# Recognition of SpoVG by a Minibinder

The target is the putative septation protein SpoVG from Mycoplasmatota, possibly a single domain of it.

Target sequence: MQVTDVKIRKISGESRLRGVASITFDNSFVLNDIRVIEGARGIFIAMPSRKTTKGTFRDIAHPVNTETRQIIEECIKVKYQDLLDNPVEEEHEK

The starting binder has 81 residues: GPEEEEYLREYVRVMDQSLPVSYRRIENNPGVTRLHRIVPVRFKGFVKTYDVIVELDKNGNILDIVFIQIGEIPESEAAQQ

Modelled complex:
């Protein structure tokens, strides 16, 4: 299973929420609404979640092993850094 | 804001010893554990719901606390529940 696309919508503001990411696997499956969060030790991610009827939150989707989680997080970190380094790319959308 | 974050830090400190095992399972990265607590806060006529993310080291020491607002409803609507 390979990450074949990463899209991030950057969010500005006072919170540590830096963006919302979408990841495509094997050109075949997309996972939306991954939150990109600035922690004290760098960027980390939170999986999309839904409020249950009991008032708790549960992930809608999540990696089932550490290797997969690290792959997803690294791909998002690389894309996020690329957006910071190349802001002009966002202006070439025609 | 700063007032909400100070309240949430005190809430986490007080509740850490009494919170049930039903904490949201956390993304385990090397040497760091992250706990998610969903905390409703009454503030300025609203109930705001926060994902409070507590980052811990291997010994259980708090390394960071991150607050992400995930919901907000008027206090009058919350009282109907």
């Amino acid at each position: 299973m390979q990450v074949t696309d990463v899209k991030i919508r950057k969010i500005s503001g006072e919170s540590r929420l830096r963006g919302v990411a979408s990841i495509t696997f094997d050109n075949s499956f997309v996972l939306n609404d991954i939150r990109v969060i600035e922690g004290a030790r760098g960027i980390f991610i939170a999986m999309p979640s839904r409020k249950t009827t009991k008032g708790t939150f549960r992930d809608i989707a999540h990696p089932v092993n550490t290797e997969t989680r690290q792959i997803i997080e690294e791909c998002i970190k690389v894309k996020y850094q690329d957006l910071l380094d190349n802001p002009v790319e966002e202006e070439h959308e025609k | 804001g700063p007032e909400e974050e100070e309240y949430l830090r005190e809430y986490v400190r007080v509740m850490d010893q009494s919170l049930p095992v039903s904490y949201r399972r956390i993304e385990n990265n090397p040497g760091v554990t992250r706990l998610h607590r969903i905390v409703p806060v009454r503030f300025k006529g609203f109930v705001k719901t926060y994902d409070v993310i507590v980052e811990l080291d291997k010994n259980g020491n708090i390394l960071d606390i991150v607050f992400i607002q995930i919901g907000e409803i008027p206090e009058s609507e919350a009282a109907q529940q």

The target's site spans strands bearing Ile37, Phe44 and Phe57, with Arg35 and Asp59 among them. Loops contribute Arg16, Leu17 and Arg41, and a helix supplies Arg69 and Glu73. Every structure and binding effect described here is computed, not measured. Each round mutates the parent sequence, the best design up to that point.

## 1. I53L

The model says I53L weakens the interface. In the parent, Ile53 packs against target Phe44 from the binder's third strand, but the mutant cannot be placed reliably. Leucine is equally large and hydrophobic, so isoleucine's β-branched shape, well suited to strands, may be what matters.

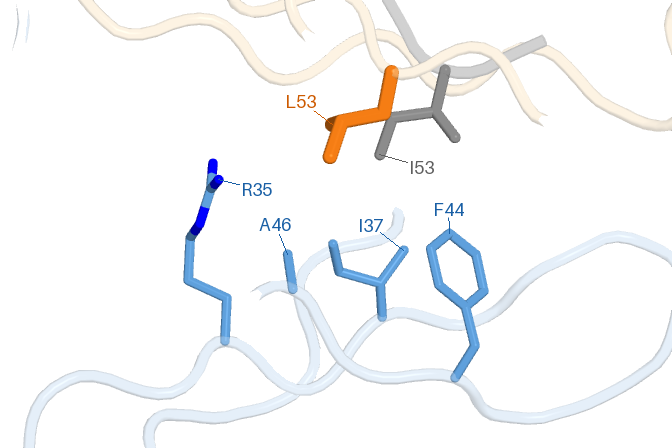
I53L beside target Arg35, Ile37, Phe44 and Ala46, with the old side chain gray, the new one orange and target residues blue. Each close-up shows one of several predicted models, with close polar atoms joined by dashes; the discussion ignores those that don't recur across predictions.

## 2. E55K and D64E

Together, E55K and D64E are predicted to hurt binding. Binder Glu55 forms a salt bridge with target Arg41, while binder Asp64 pairs with target Arg16 and both touches Ala40 and hydrogen-bonds to its backbone. The mutant's position is uncertain. Lysine could repel Arg41, although either mutation might be responsible.

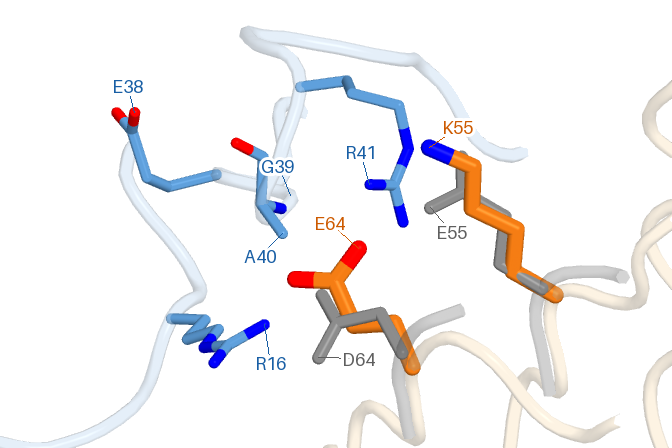
E55K and D64E, laid onto the parent's pose, near target Arg16, Ala40 and Arg41.

## 3. D64E

Introduced alone, D64E compromises predicted affinity, and again no dependable binding mode emerges. The charge is unchanged, which suggests that aspartate's shorter reach better suits target Arg16 and Ala40.

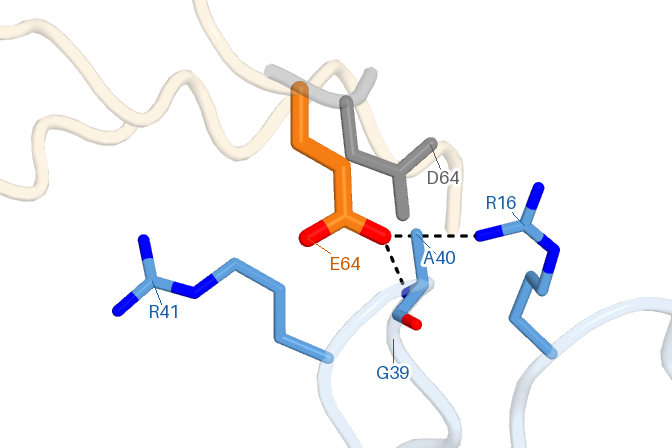
D64E near target Arg16, Gly39, Ala40 and Arg41.

## 4. E27M and I70V

In this binder, E27M with I70V reduces modelled binding. On the first strand, Glu27 lies against target Arg69 and forms a salt bridge with it; on the fourth, Ile70 meets target Phe57. One mutation removes a charge and the other trims a hydrophobic side chain, but without a trustworthy complex the cause stays open.

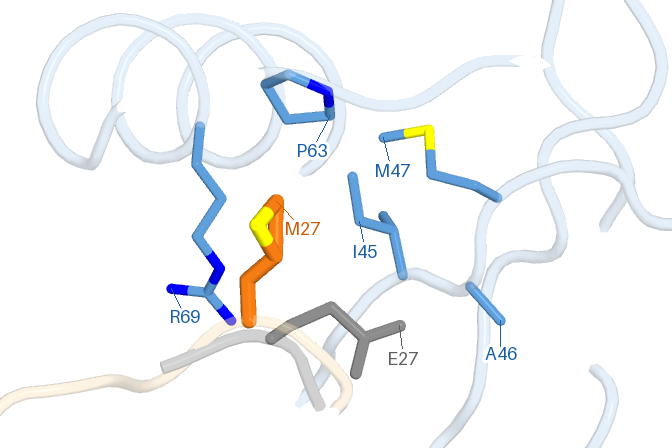
E27M near target Ile45, Ala46 and Arg69.

## 5. R34Q

According to the model, R34Q weakens the interface. Arg34, on the binder's second strand, rests against target Phe44, whereas the mutant finds no well-defined position. Arginine's long, flat-tipped side chain may cover the ring better than glutamine can.

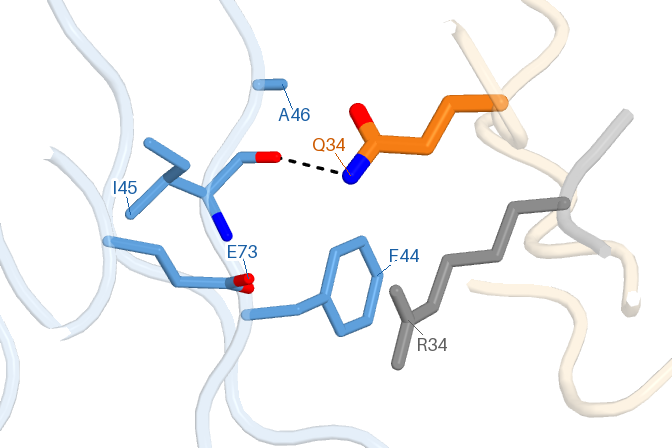
R34Q near target Phe44, Ile45, Ala46 and Glu73.

## 6. H36E

H36E is predicted to help binding. Histidine on the second strand only grazes target Ala46, but glutamate forms a salt bridge with target Arg35, the likely source of the gain. The binder shifts, bringing its Arg24 near the like-charged Arg35 and loosening its Ile70 from target Phe57. H36E joins the parent sequence.

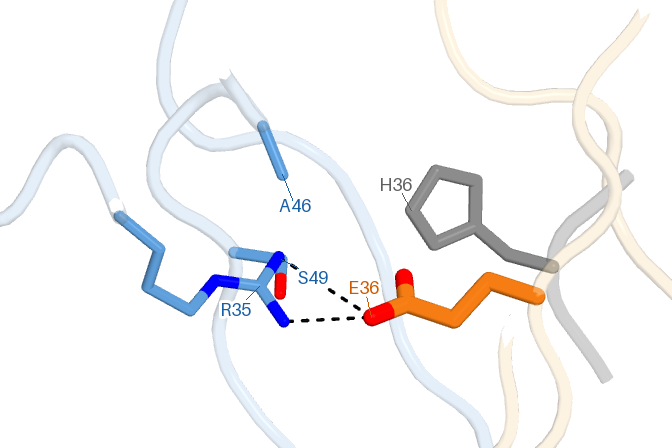
H36E near target Arg35, Ala46 and Ser49.

## 7. D51E and D64N

Introduced together, D51E and D64N severely compromise predicted affinity, leaving the binder's placement in doubt. Its Asp51 and Asp64 normally pair with target Arg35 and Arg16, respectively. Lengthening the first acid and neutralizing the second could disturb both salt bridges.

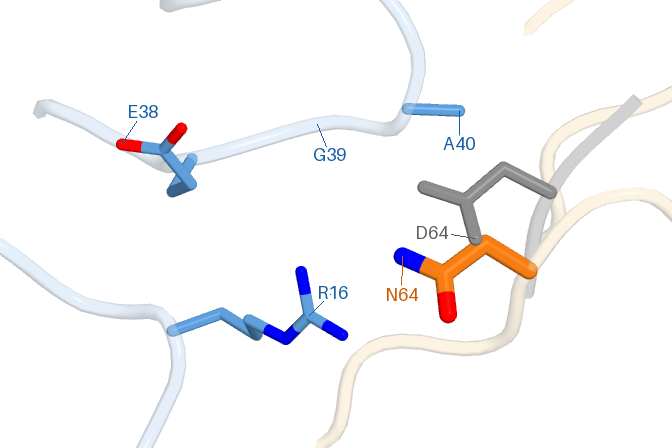
D64N near target Arg16, Glu38, Gly39 and Ala40.

## 8. N28Q and V66E

Combining N28Q with V66E sharply reduces modelled binding, and no reliable complex results. Binder Asn28 hydrogen-bonds to target Arg69 through its backbone, and binder Val66 packs against target Arg16. Glutamate might seem a natural partner for that arginine, but it may bring a charge too close to the target's nonpolar Ile37 and Phe44.

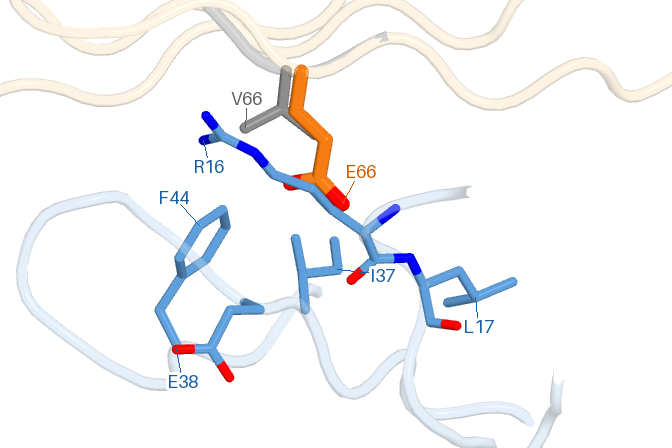
V66E, laid onto the parent's pose, near target Arg16, Ile37 and Phe44.

## 9. E27S and V66I

The model says E27S with V66I strengthens the interface. Serine gives up the packing of binder Glu27 against target His62 and Arg69. Isoleucine keeps valine's contact with target Arg16 and also reaches Ile37 and Phe44, a plausible but unisolated reason for the gain.

Nearby, binder Glu55 now touches target Gly39 and takes over the hydrogen bond to the Ala40 backbone from binder Asp64, while binder Leu63 settles against target Arg41. Both mutations are kept.

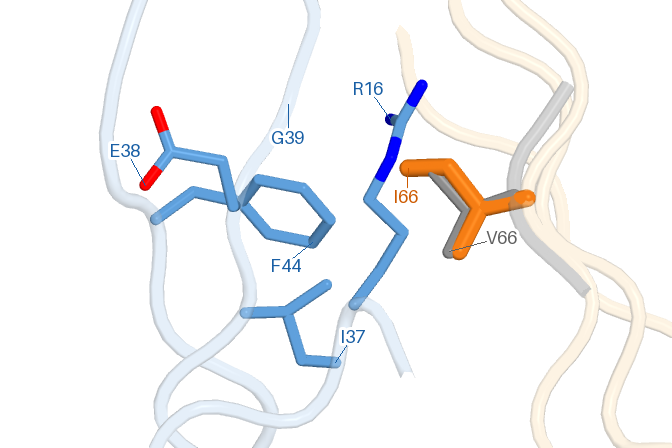
V66I near target Arg16, Ile37 and Phe44.

## 10. R34K and I70Y

R34K and I70Y together are expected to hurt binding badly. Lysine still lies against target Phe44, and tyrosine packs on target Phe57, which isoleucine only brushes. Binder Glu55 loses its contact with target Gly39, but the contacts hardly explain so large a drop.

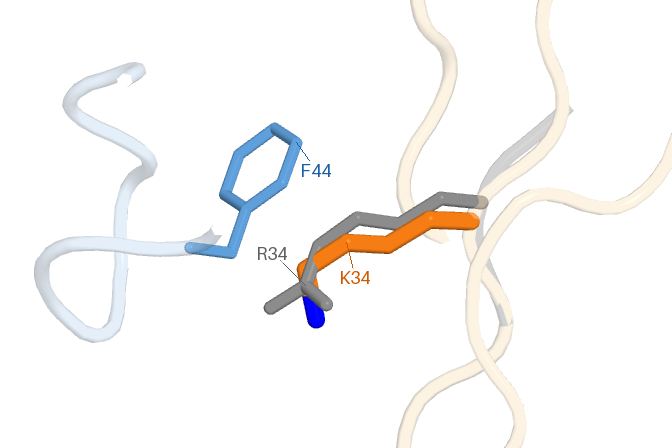
R34K beside target Phe44.

## 11. G31D

With G31D, predicted affinity is roughly conserved. The glycine, in a binder loop, has no lasting target contact, and aspartate merely skims target Arg41. Binder Asn29 loses its hydrogen bond to target Glu73. The parent sequence stays unchanged.

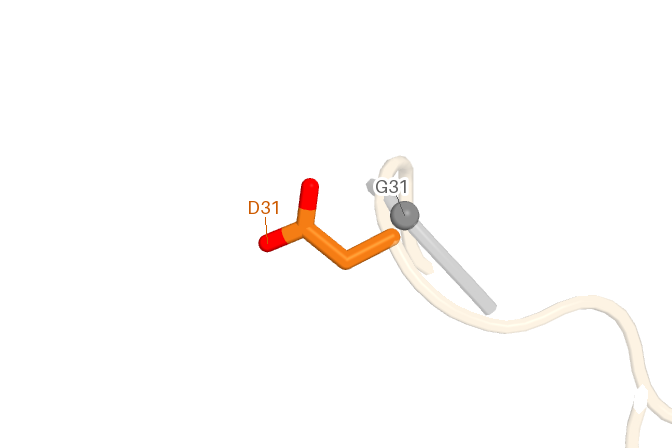
G31D, with no target residue close enough to draw.

## 12. E36M and E55Q

In this binder, E36M with E55Q greatly reduces modelled binding. Methionine cannot keep the salt bridge to target Arg35. Glutamine loses Glu55's packing on target Gly39 and its bond to the Ala40 backbone, retaining only glancing contacts. Binder Asp64 recovers that bond and binder Ile53 reaches target Ile37, apparently too little to offset removing two acids from a basic site.

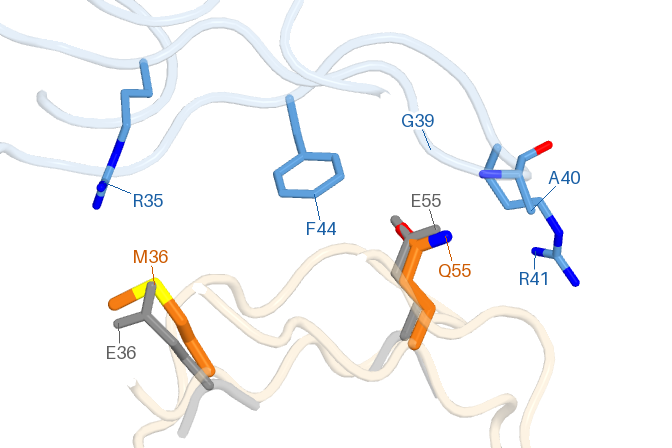
E36M and E55Q near target Arg35, Gly39, Ala40 and Arg41.

## 13. R34Y and D51P

The model finds that R34Y with D51P greatly weakens the interface. Tyrosine maintains packing on target Phe44, but proline trades the Arg35 salt bridge for contact with target Phe57 and may distort the binder's third strand. The binder moves, its first strand gaining packing against target Ala46, Arg69 and Gln70. Meanwhile, binder Arg24 and Asn29 lose their links to target Asp59 and Glu73.

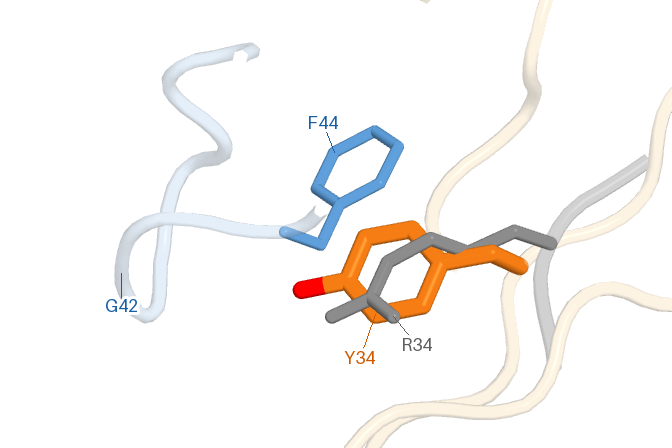
R34Y near target Gly42 and Phe44.

## 14. R24L and D57N

R24L paired with D57N is predicted to hurt binding. Although close to target Arg35, binder Arg24 forms a salt bridge with target Asp59, packs on Phe57 and hydrogen-bonds to its backbone. Leucine only brushes target Phe44 and Ala46, while binder loop position 57 has no stable contact either way.

The binder shifts, placing its Arg9 near target Arg16 and breaking its Asn29 bond to target Glu73. Arg24's contacts probably outweigh the repulsion it brings.

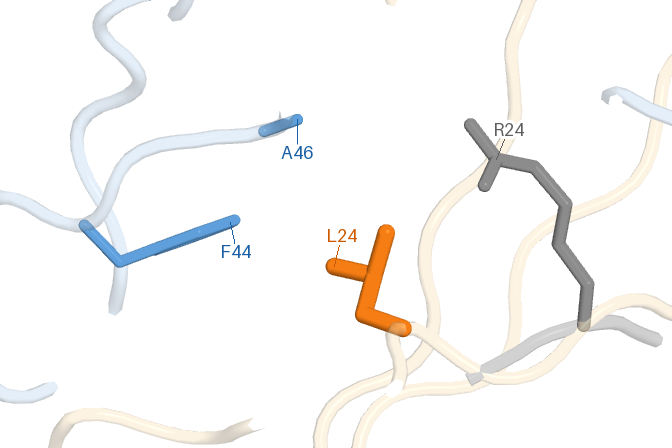
R24L, with the parent laid onto the new pose, near target Phe44 and Ala46.

## 15. D16E and Y23F

Introduced together, D16E and Y23F improve predicted affinity. One lengthens an acid and the other removes a hydroxyl, both in binder loops. Neither position holds a target contact before or after, so the contacts do not explain the gain. Both are carried forward.

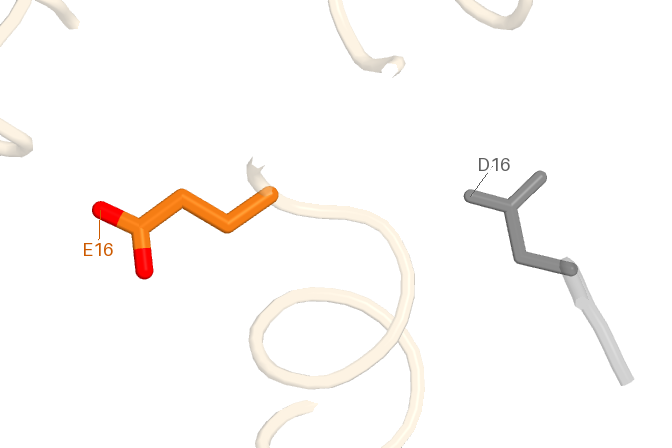
D16E, with the parent laid onto the new pose and no target residue close enough to draw.

## 16. S22V and G31D

S22V with G31D leaves modelled binding about the same. Binder loop position 22 stays free of lasting contacts, and position 31 only grazes target Arg41 as either residue. Binder Ile26 and Asn29 lose hydrogen bonds to target Arg69 and Glu73, with little apparent cost. Neither mutation is kept.

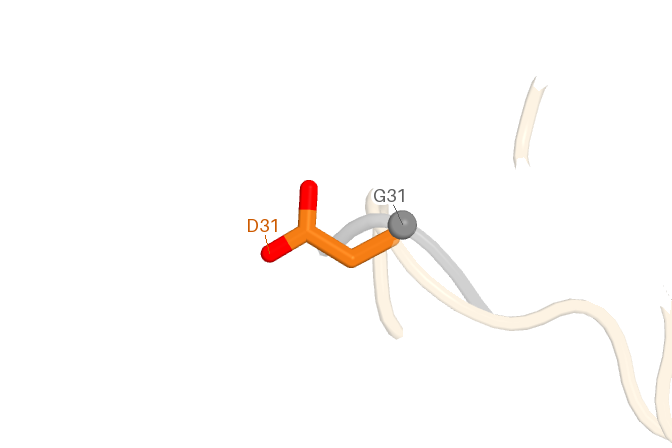
G31D, with no target residue near enough to show.

## What the predictions favor

The best design comes from round 15 and carries D16E, Y23F, E27S, H36E and V66I. Its interface is confidently modelled, and it is predicted to bind far better than the starting binder.

Final sequence: GPEEEEYLREYVRVMEQSLPVSFRRISNNPGVTRLERIVPVRFKGFVKTYDVIVELDKNGNILDIIFIQIGEIPESEAAQQ

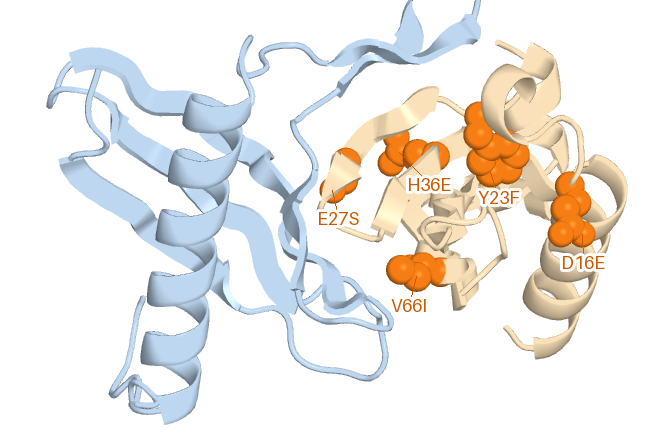
The final complex, with the target pale blue, the binder pale orange and side chains that differ from the start as orange spheres.

The predictions favor a hydrophobic center bordered by well-placed charges. Binder Ile53, Ile66 and Ile68 cover target Phe44, Ile37 and Leu17 with β-branched side chains, and binder Ile38 meets target Phe57. At binder position 34, arginine against target Phe44 outperforms glutamine, and neither pair containing another replacement helps.

Around this center, binder Glu36 and Asp51 engage target Arg35, the short binder Asp64 pairs with target Arg16, and binder Glu55 bonds to the target's Ala40 backbone. Binder Arg24 supplies a positive partner for target Asp59.

The changes to avoid are leucine at binder position 53, glutamine at 34 and glutamate at 64. Evidence from paired mutations also argues against removing these interface charges, placing an acid at 66 or putting proline at 51.